# Side-chain swaps in a minibinder against a bacterial DNA-binding protein

The target is a bacterial DNA-binding protein: MSNSFLRVDEVAAELGVSKSYAYKVVQRLNKQLKDMGYLTIAGRVNKKYFEKMVCYGEPVNLERKGSNGGI

The starting minibinder: QSETDRKLANVARRFRRIDRKLKENKNLSLAELDILDVGVEILYILFRKYGKGNPDFFRKYKALAFRLLRIIKKKMKAVKAQ

Backbone model:
């Protein structure tokens, strides 16, 4: 049972910000994910998405497949 | 210190990639711009956290971060006005 989500307090600790600020970050990220068609959980954010947004370079479309049918 | 330098390099690489995306893509949607806006704000937070030990690196990328935020917000306003 691996945890694929981060709680608001975990986001706050990672960024070194208040819980109030982290909550706003989580809300913005979840709105983006919801608009992309991912399931979201209130008060938590997809861990892979958070890590890609903050630490390791490029945003990754977690569900969006590059439809390069023409190659 | 060297781990901190690697984290700063990753943040700097991400800032440069966002800069390139903004220059190469003139018709980004509000959704795409919101993703970039949040990304730059978060990267700036991490950049401040890790940049205290490297003032020349900090000065260089602080100017880039502020410029990117300004460009993104200007583009968001322009898209909303359409």
């Amino acid at each position: 049972m691996s945890n694929s989500f981060l709680r608001v307090d975990e986001v706050a600790a990672e960024l070194g910000v208040s819980k109030s600020y982290a909550y706003k970050v989580v809300q913005r990220l979840n709105k983006q994910l919801k608009d992309m068609g991912y399931l979201t959980i209130a008060g938590r954010v997809n861990k892979k998405y958070f890590e890609k947004m903050v630490c390791y370079g490029e945003p990754v479309n977690l569900e969006r497949k590059g439809s390069n049918g023409g190659i | 210190q060297s781990e901190t330098d690697r984290k700063l390099a990753n943040v700097a690489r991400r800032f440069r990639r966002i800069d390139r995306k903004l220059k190469e893509n003139k018709n980004l949607s509000l959704a795409e711009l919101d993703i970039l806006d949040v990304g730059v704000e978060i990267l700036y937070i991490l950049f401040r956290k890790y940049g205290k030990g490297n003032p020349d690196f900090f000065r260089k990328y602080k100017a880039l971060a502020f410029r990117l935020l300004r460009i993104i917000k200007k583009k968001m306003k322009a898209v909303k006005a359409q």

All structures and outcomes here are computed, so each verdict reflects a model's score for the interface and not a laboratory measurement.

## Step 1: I42F

Q: The starting design is the first baseline. In its helix 2, I42 rests against target V54. What does I42F do?

A: The swap is predicted to diminish binding and is dropped. The model cannot place the binder reliably, so the new contacts are unknown, but the ring may be too bulky.

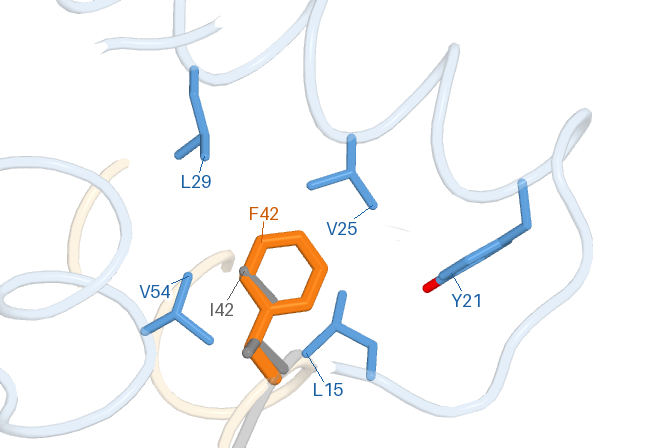
Binder I42F, with the old side chain gray, the new one orange, and target L15, Y21, V25, L29 and V54 blue. These views use one predicted model apiece and draw its polar contacts as dashes; only those that persist from model to model count as bonds in the text.

## Step 2: I42Y

Q: I42Y puts tyrosine at the same binder position, next to target V54. How does it fare?

A: It comes out far behind in the prediction, and I42 stays. Again no dependable complex emerges. Tyrosine probably adds the cost of burying a hydroxyl to that of fitting a ring.

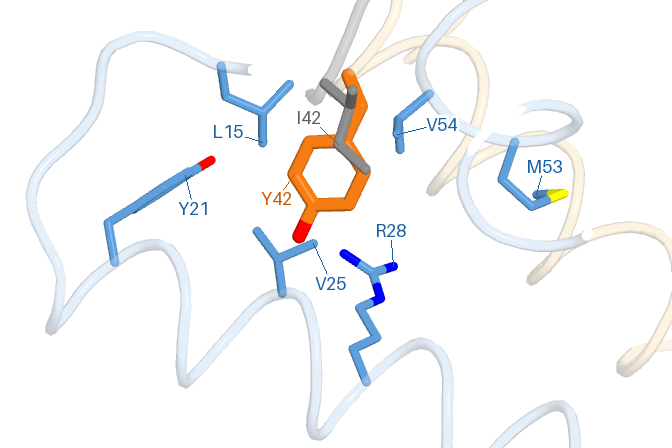
Binder I42Y with target L15, Y21, V25, R28, M53 and V54.

## Step 3: R17K

Q: Binder R17, in helix 1, lies against target E58 and forms a salt bridge with it. What follows from R17K?

A: Predicted affinity hardly moves, and the baseline stands. Lysine keeps the salt bridge, which may be enough to preserve the result, although the packing goes and binder R14 loses its hydrogen bond to the target G57 backbone.

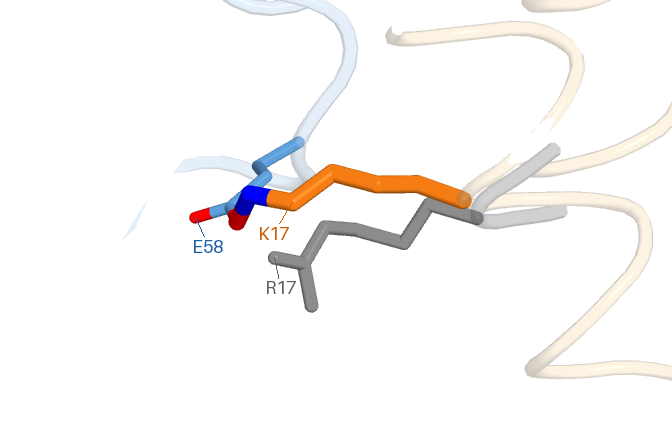
Binder R17K with target E58.

## Step 4: E41R

Q: Binder E41, in helix 2, forms a salt bridge with target R28. What happens when E41R reverses the charge?

A: The swap is predicted to be tolerated, but is not adopted. Like charges now sit close together, and binder R14 loses its bond to target G57. The contacts do not explain why this costs so little.

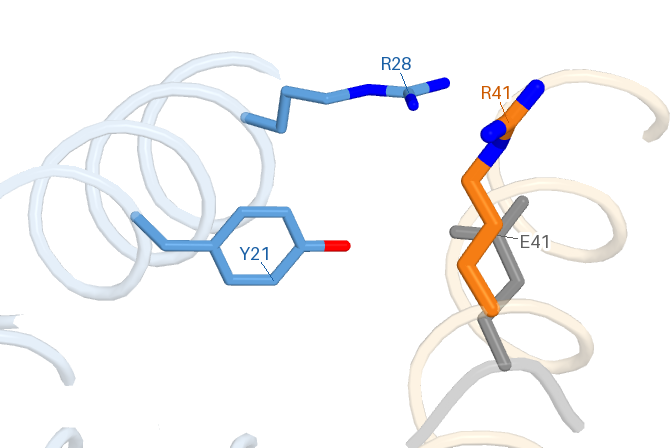
Binder E41R with target Y21 and R28.

## Step 5: D34W

Q: In helix 2, binder D34 forms a salt bridge with target R28 and hydrogen-bonds to target Q32 through both backbone and side chain. What is the effect of D34W?

A: Predicted affinity decreases sharply, so D34 remains. The binder's placement becomes uncertain. A large, mostly nonpolar ring presumably cannot replace the polar links of a compact carboxylate.

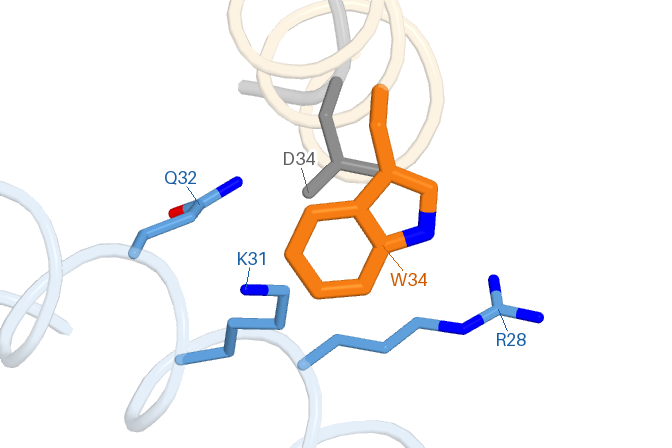
Binder D34W with target R28, K31 and Q32.

## Step 6: I45L

Q: Binder I45, in helix 2, sits against target L15, V17 and Y21. How does its isomer compare in I45L?

A: I45L is superior by the score and enters the baseline. Leucine touches the same residues, while binder I42 gains contact with target L29 and binder R14 leaves target P59. Moving the side-chain branch away from the backbone may let the helix settle more closely on this hydrophobic patch.

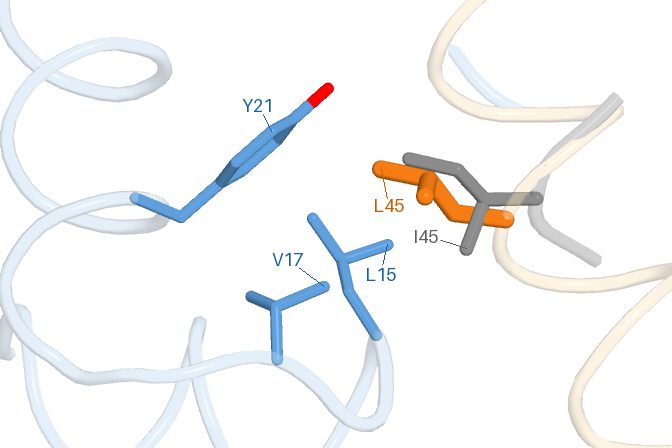
Binder I45L with target L15, V17 and Y21.

## Step 7: I18V+D37T

Q: Binder I18, in helix 1, has no consistent target contact, while D37, in helix 2, forms a salt bridge with target R28. What does I18V+D37T do?

A: The pair is predicted to be damaging and is set aside. V18 only grazes target G57, T37 scarcely reaches target R28, and binder E41 loses a hydrogen bond to target Y21. Weaker polar contacts or poorer helix packing could be responsible, and this step cannot separate the swaps.

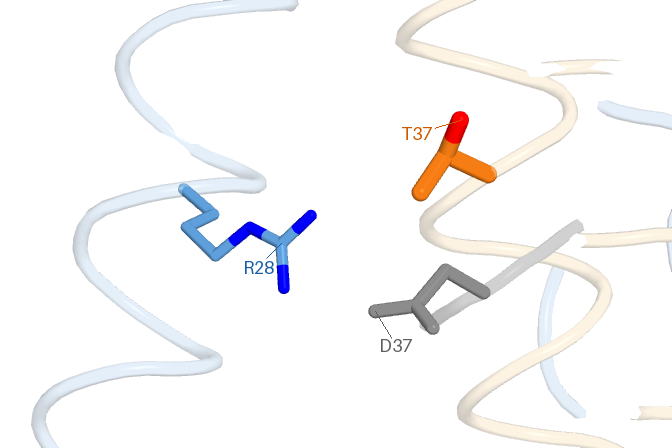
Binder D37T with target R28.

## Step 8: R14S

Q: In the current baseline, binder R14 of helix 1 leans on target Y56. How does R14S fare?

A: It is predicted to boost binding and is carried forward. Serine still touches target Y56 and also hydrogen-bonds to its backbone, though binder V38 loses contact with target M53. A short polar side chain may let this target loop approach more closely.

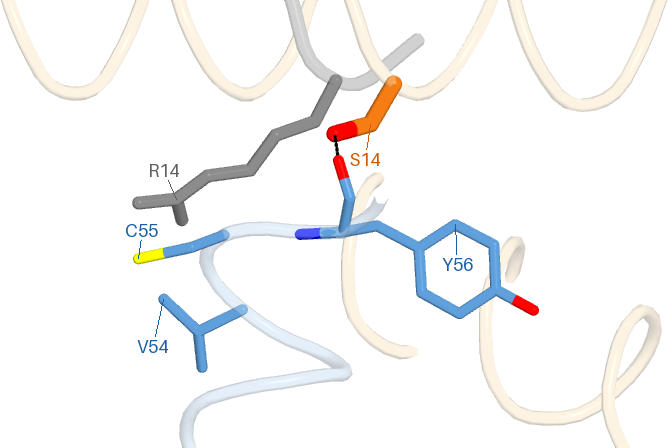
Binder R14S with target V54, C55 and Y56.

## Step 9: D34T

Q: Binder D34 still links helix 2 to target R28 and Q32. What happens with the small, neutral side chain of D34T?

A: The variant is inferior by the score and is discarded. Only the hydrogen bond from the binder's backbone to target Q32 survives here. Threonine seems to lack the reach or geometry to engage target R28.

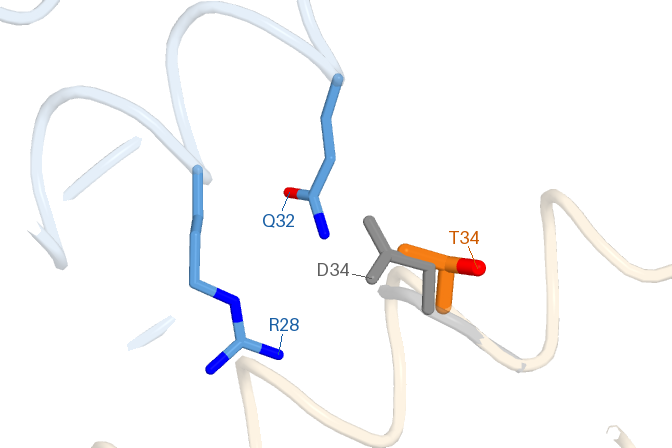
Binder D34T with target R28 and Q32.

## Step 10: L43Q

Q: Binder L43, in helix 2, only brushes target M53, V54 and Y56. What is the effect of L43Q?

A: Predicted affinity increases, and Q43 joins the baseline. Glutamine hydrogen-bonds to the backbone of target M53 and V54. These lie near the end of a helix, where carbonyls often lack partners, so an amide probably suits the spot better than a loosely fitting hydrocarbon.

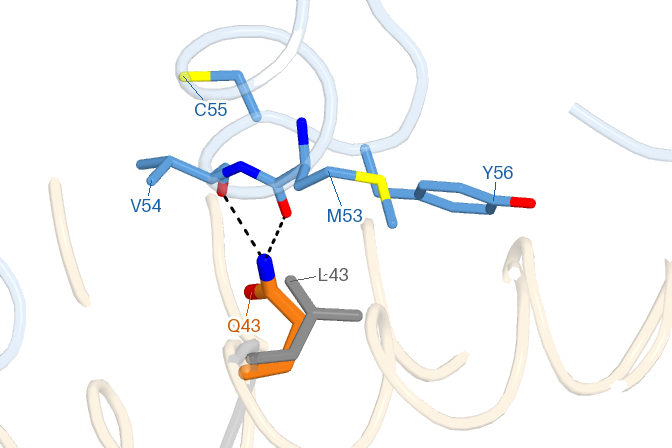
Binder L43Q with target M53, V54, C55 and Y56.

## Step 11: G39V+I42W

Q: In helix 2, binder G39 lightly contacts target M53, and binder I42 now nestles among target L15, V25, L29, M53 and V54. What does G39V+I42W do?

A: The pair is predicted to diminish binding greatly, and neither swap is kept. The model finds no trustworthy arrangement. Crowding by tryptophan would fit the other aromatic swaps at position 42, but valine may contribute too.

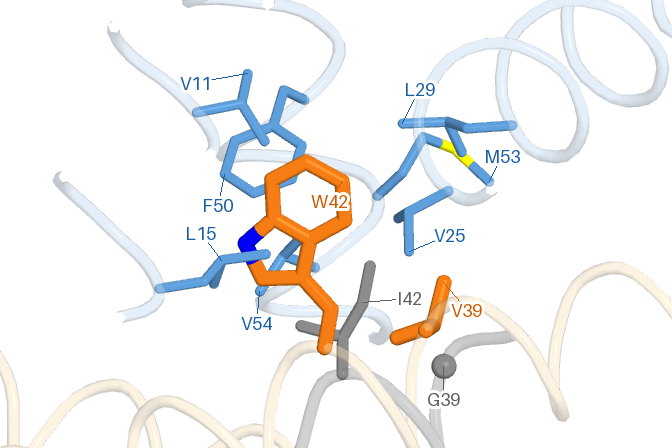
Binder G39V+I42W with target V11, L15, V25, L29, F50, M53 and V54.

## Step 12: L46F

Q: Binder L46, in helix 2, lies against target L15 and V54. How does L46F compare?

A: It comes out behind in the prediction, so leucine stays. Phenylalanine retains target V54 but loses L15. Binder S14 also parts from target Y56, and binder K49 loses its hydrogen bond to the target E14 backbone, suggesting that the ring shifts the binder.

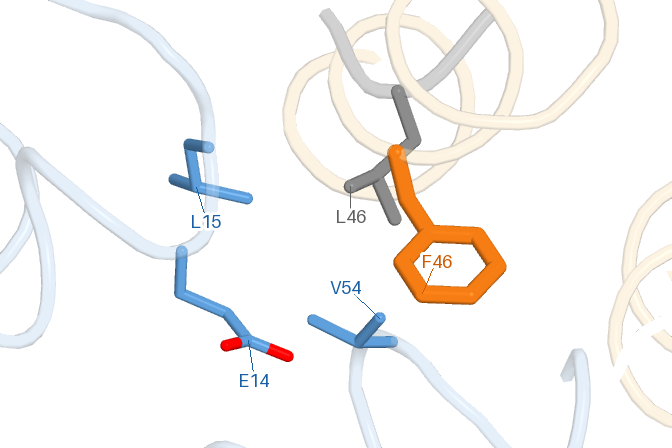
Binder L46F with target E14, L15 and V54.

## Step 13: K7R+K21I

Q: In helix 1, binder K7 just reaches target E14, while binder K21 rests on target Y56 and hydrogen-bonds to it. What follows from K7R+K21I?

A: The pair is predicted to be advantageous, and both enter the baseline. R7 forms a salt bridge with target E14, and I21 contacts target I71 instead of Y56. Binder N10 gains packing against target G57 and hydrogen bonds to the G57 and E58 backbone. Binder S14 loses its bond to target Y56, and binder V38 its contact with target M53, regained in step 10. Arginine's reach, the new hydrophobic contact or both may account for the gain.

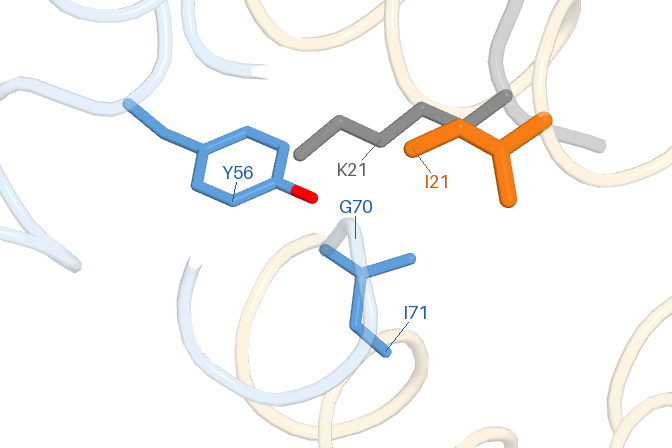
Binder K21I with target Y56, G70 and I71.

## Step 14: L46F

Q: With helix 1 altered, binder L46 still touches target L15 and V54. What does L46F do in this baseline?

A: It is far inferior by the score and is dropped. The ring again contacts target V54 without L15. Binder I42, Q43 and K49 gain packing against target L15, V54 and G16 respectively, but binder N10 loses contacts with target V54, G57 and E58. In both baselines, bulk here appears to disturb the seating of helix 1.

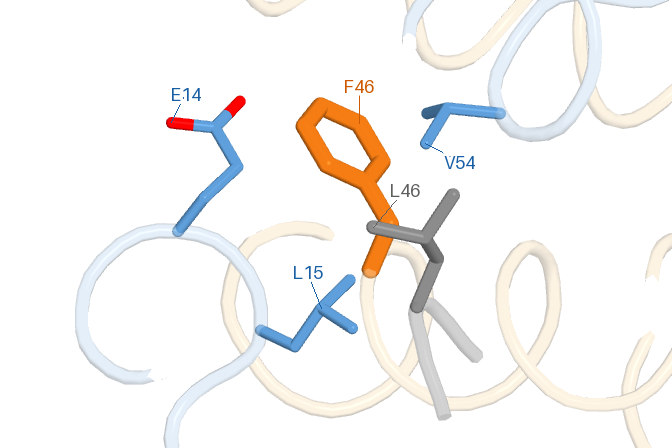
Binder L46F with target E14, L15 and V54.

## Step 15: D34N

Q: Binder D34 pairs with target R28 and bonds to target Q32. What happens when D34N removes the charge but keeps the shape?

A: The variant comes out about level in the prediction, and D34 is retained. Asparagine hydrogen-bonds to target R28 and keeps the backbone bond to Q32, though not the side-chain one. Alongside D34T and D34W, this suggests that a polar link to R28 matters more than charge.

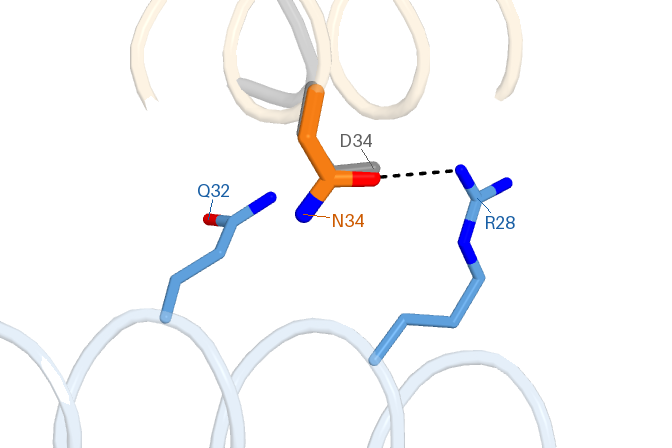
Binder D34N with target R28 and Q32.

## Step 16: K75R

Q: Binder K75, in helix 3, makes no lasting contact with the target. What is the effect of K75R?

A: Predicted affinity is essentially unchanged, and the baseline stands. Arginine does not engage the target either, as might be expected of a conservative swap away from the interface.

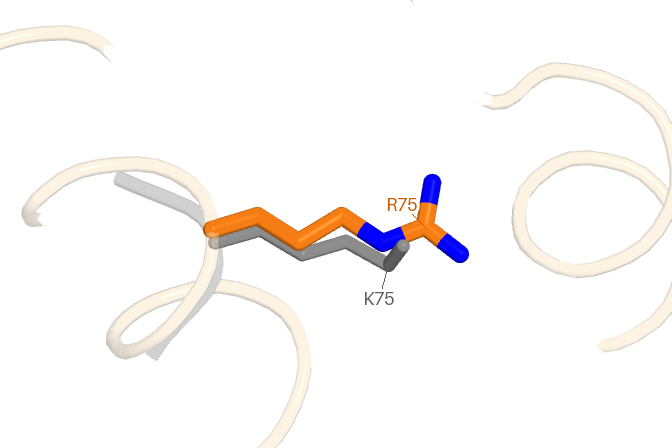
Binder K75R, with no target residue near enough to be drawn.

## Step 17: D37L

Q: Binder D37, in helix 2, forms a salt bridge with target R28. How does D37L fare?

A: It is predicted to be tolerated, though it is not carried forward. Leucine only skims target R28, so this bridge seems dispensable, perhaps because binder D34 and E41 also engage that arginine. The decline in step 7 may therefore reflect I18V or threonine's low helix propensity, although the baselines differ.

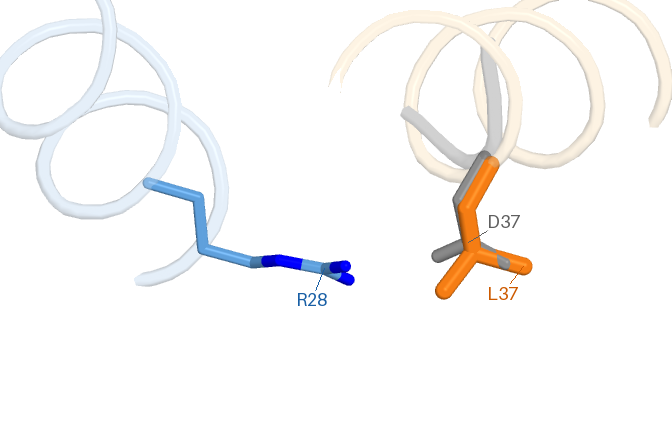
Binder D37L with target R28.

## Step 18: E32D

Q: Binder E32, in helix 2, touches target I71. What does shortening it with E32D do?

A: The two designs are about equal by the score, and E32 stays. Aspartate also touches target I71, so this contact apparently does not need the extra length.

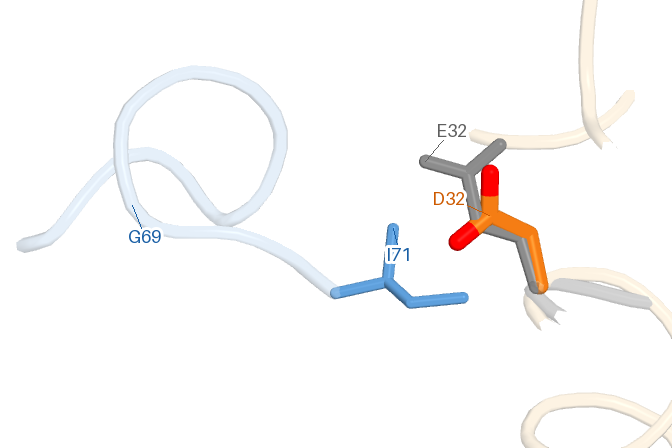
Binder E32D with target G69 and I71.

## The resulting design

The best design carries K7R+R14S+K21I+L43Q+I45L and comes out far ahead of the start in the prediction, with a confidently modelled interface.

Its sequence: QSETDRRLANVARSFRRIDRILKENKNLSLAELDILDVGVEIQYLLFRKYGKGNPDFFRKYKALAFRLLRIIKKKMKAVKAQ

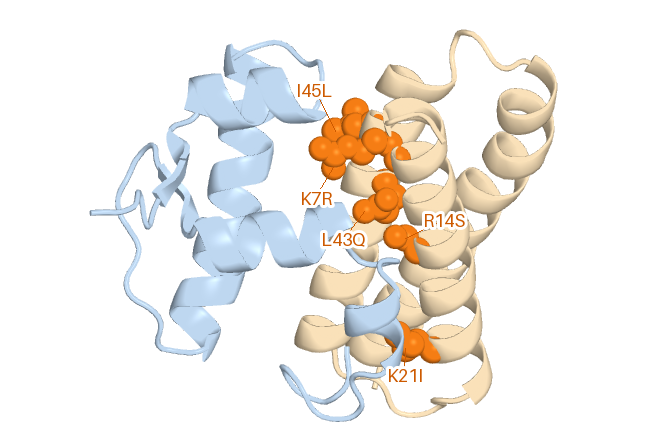
The final complex, with the target pale blue, the binder pale orange and the side chains that differ from the start as orange spheres.

## What this target wants from a binder

The predictions favor an aliphatic core on binder helix 2. Isoleucine at 42 fits among target V25, L29, M53 and V54, leucine at 45 covers target L15, V17 and Y21, and leucine at 46 meets target L15 and V54. Beside this core, they favor glutamine at binder 43 to bond with the target backbone, and aspartate or asparagine at binder 34 to engage target R28.

On binder helix 1, they prefer serine to arginine at 14, close to target Y56 and G57. Arginine at 7, facing target E14, and isoleucine at 21, facing target I71, are favored as a pair. Binder positions 17, 32, 37, 41 and 75 each tolerate the one swap tried there alone, so not every modelled salt bridge is essential.

The predictions argue against aromatic rings at binder 42 and 46, tryptophan or threonine at 34, and the combinations I18V+D37T and G39V+I42W.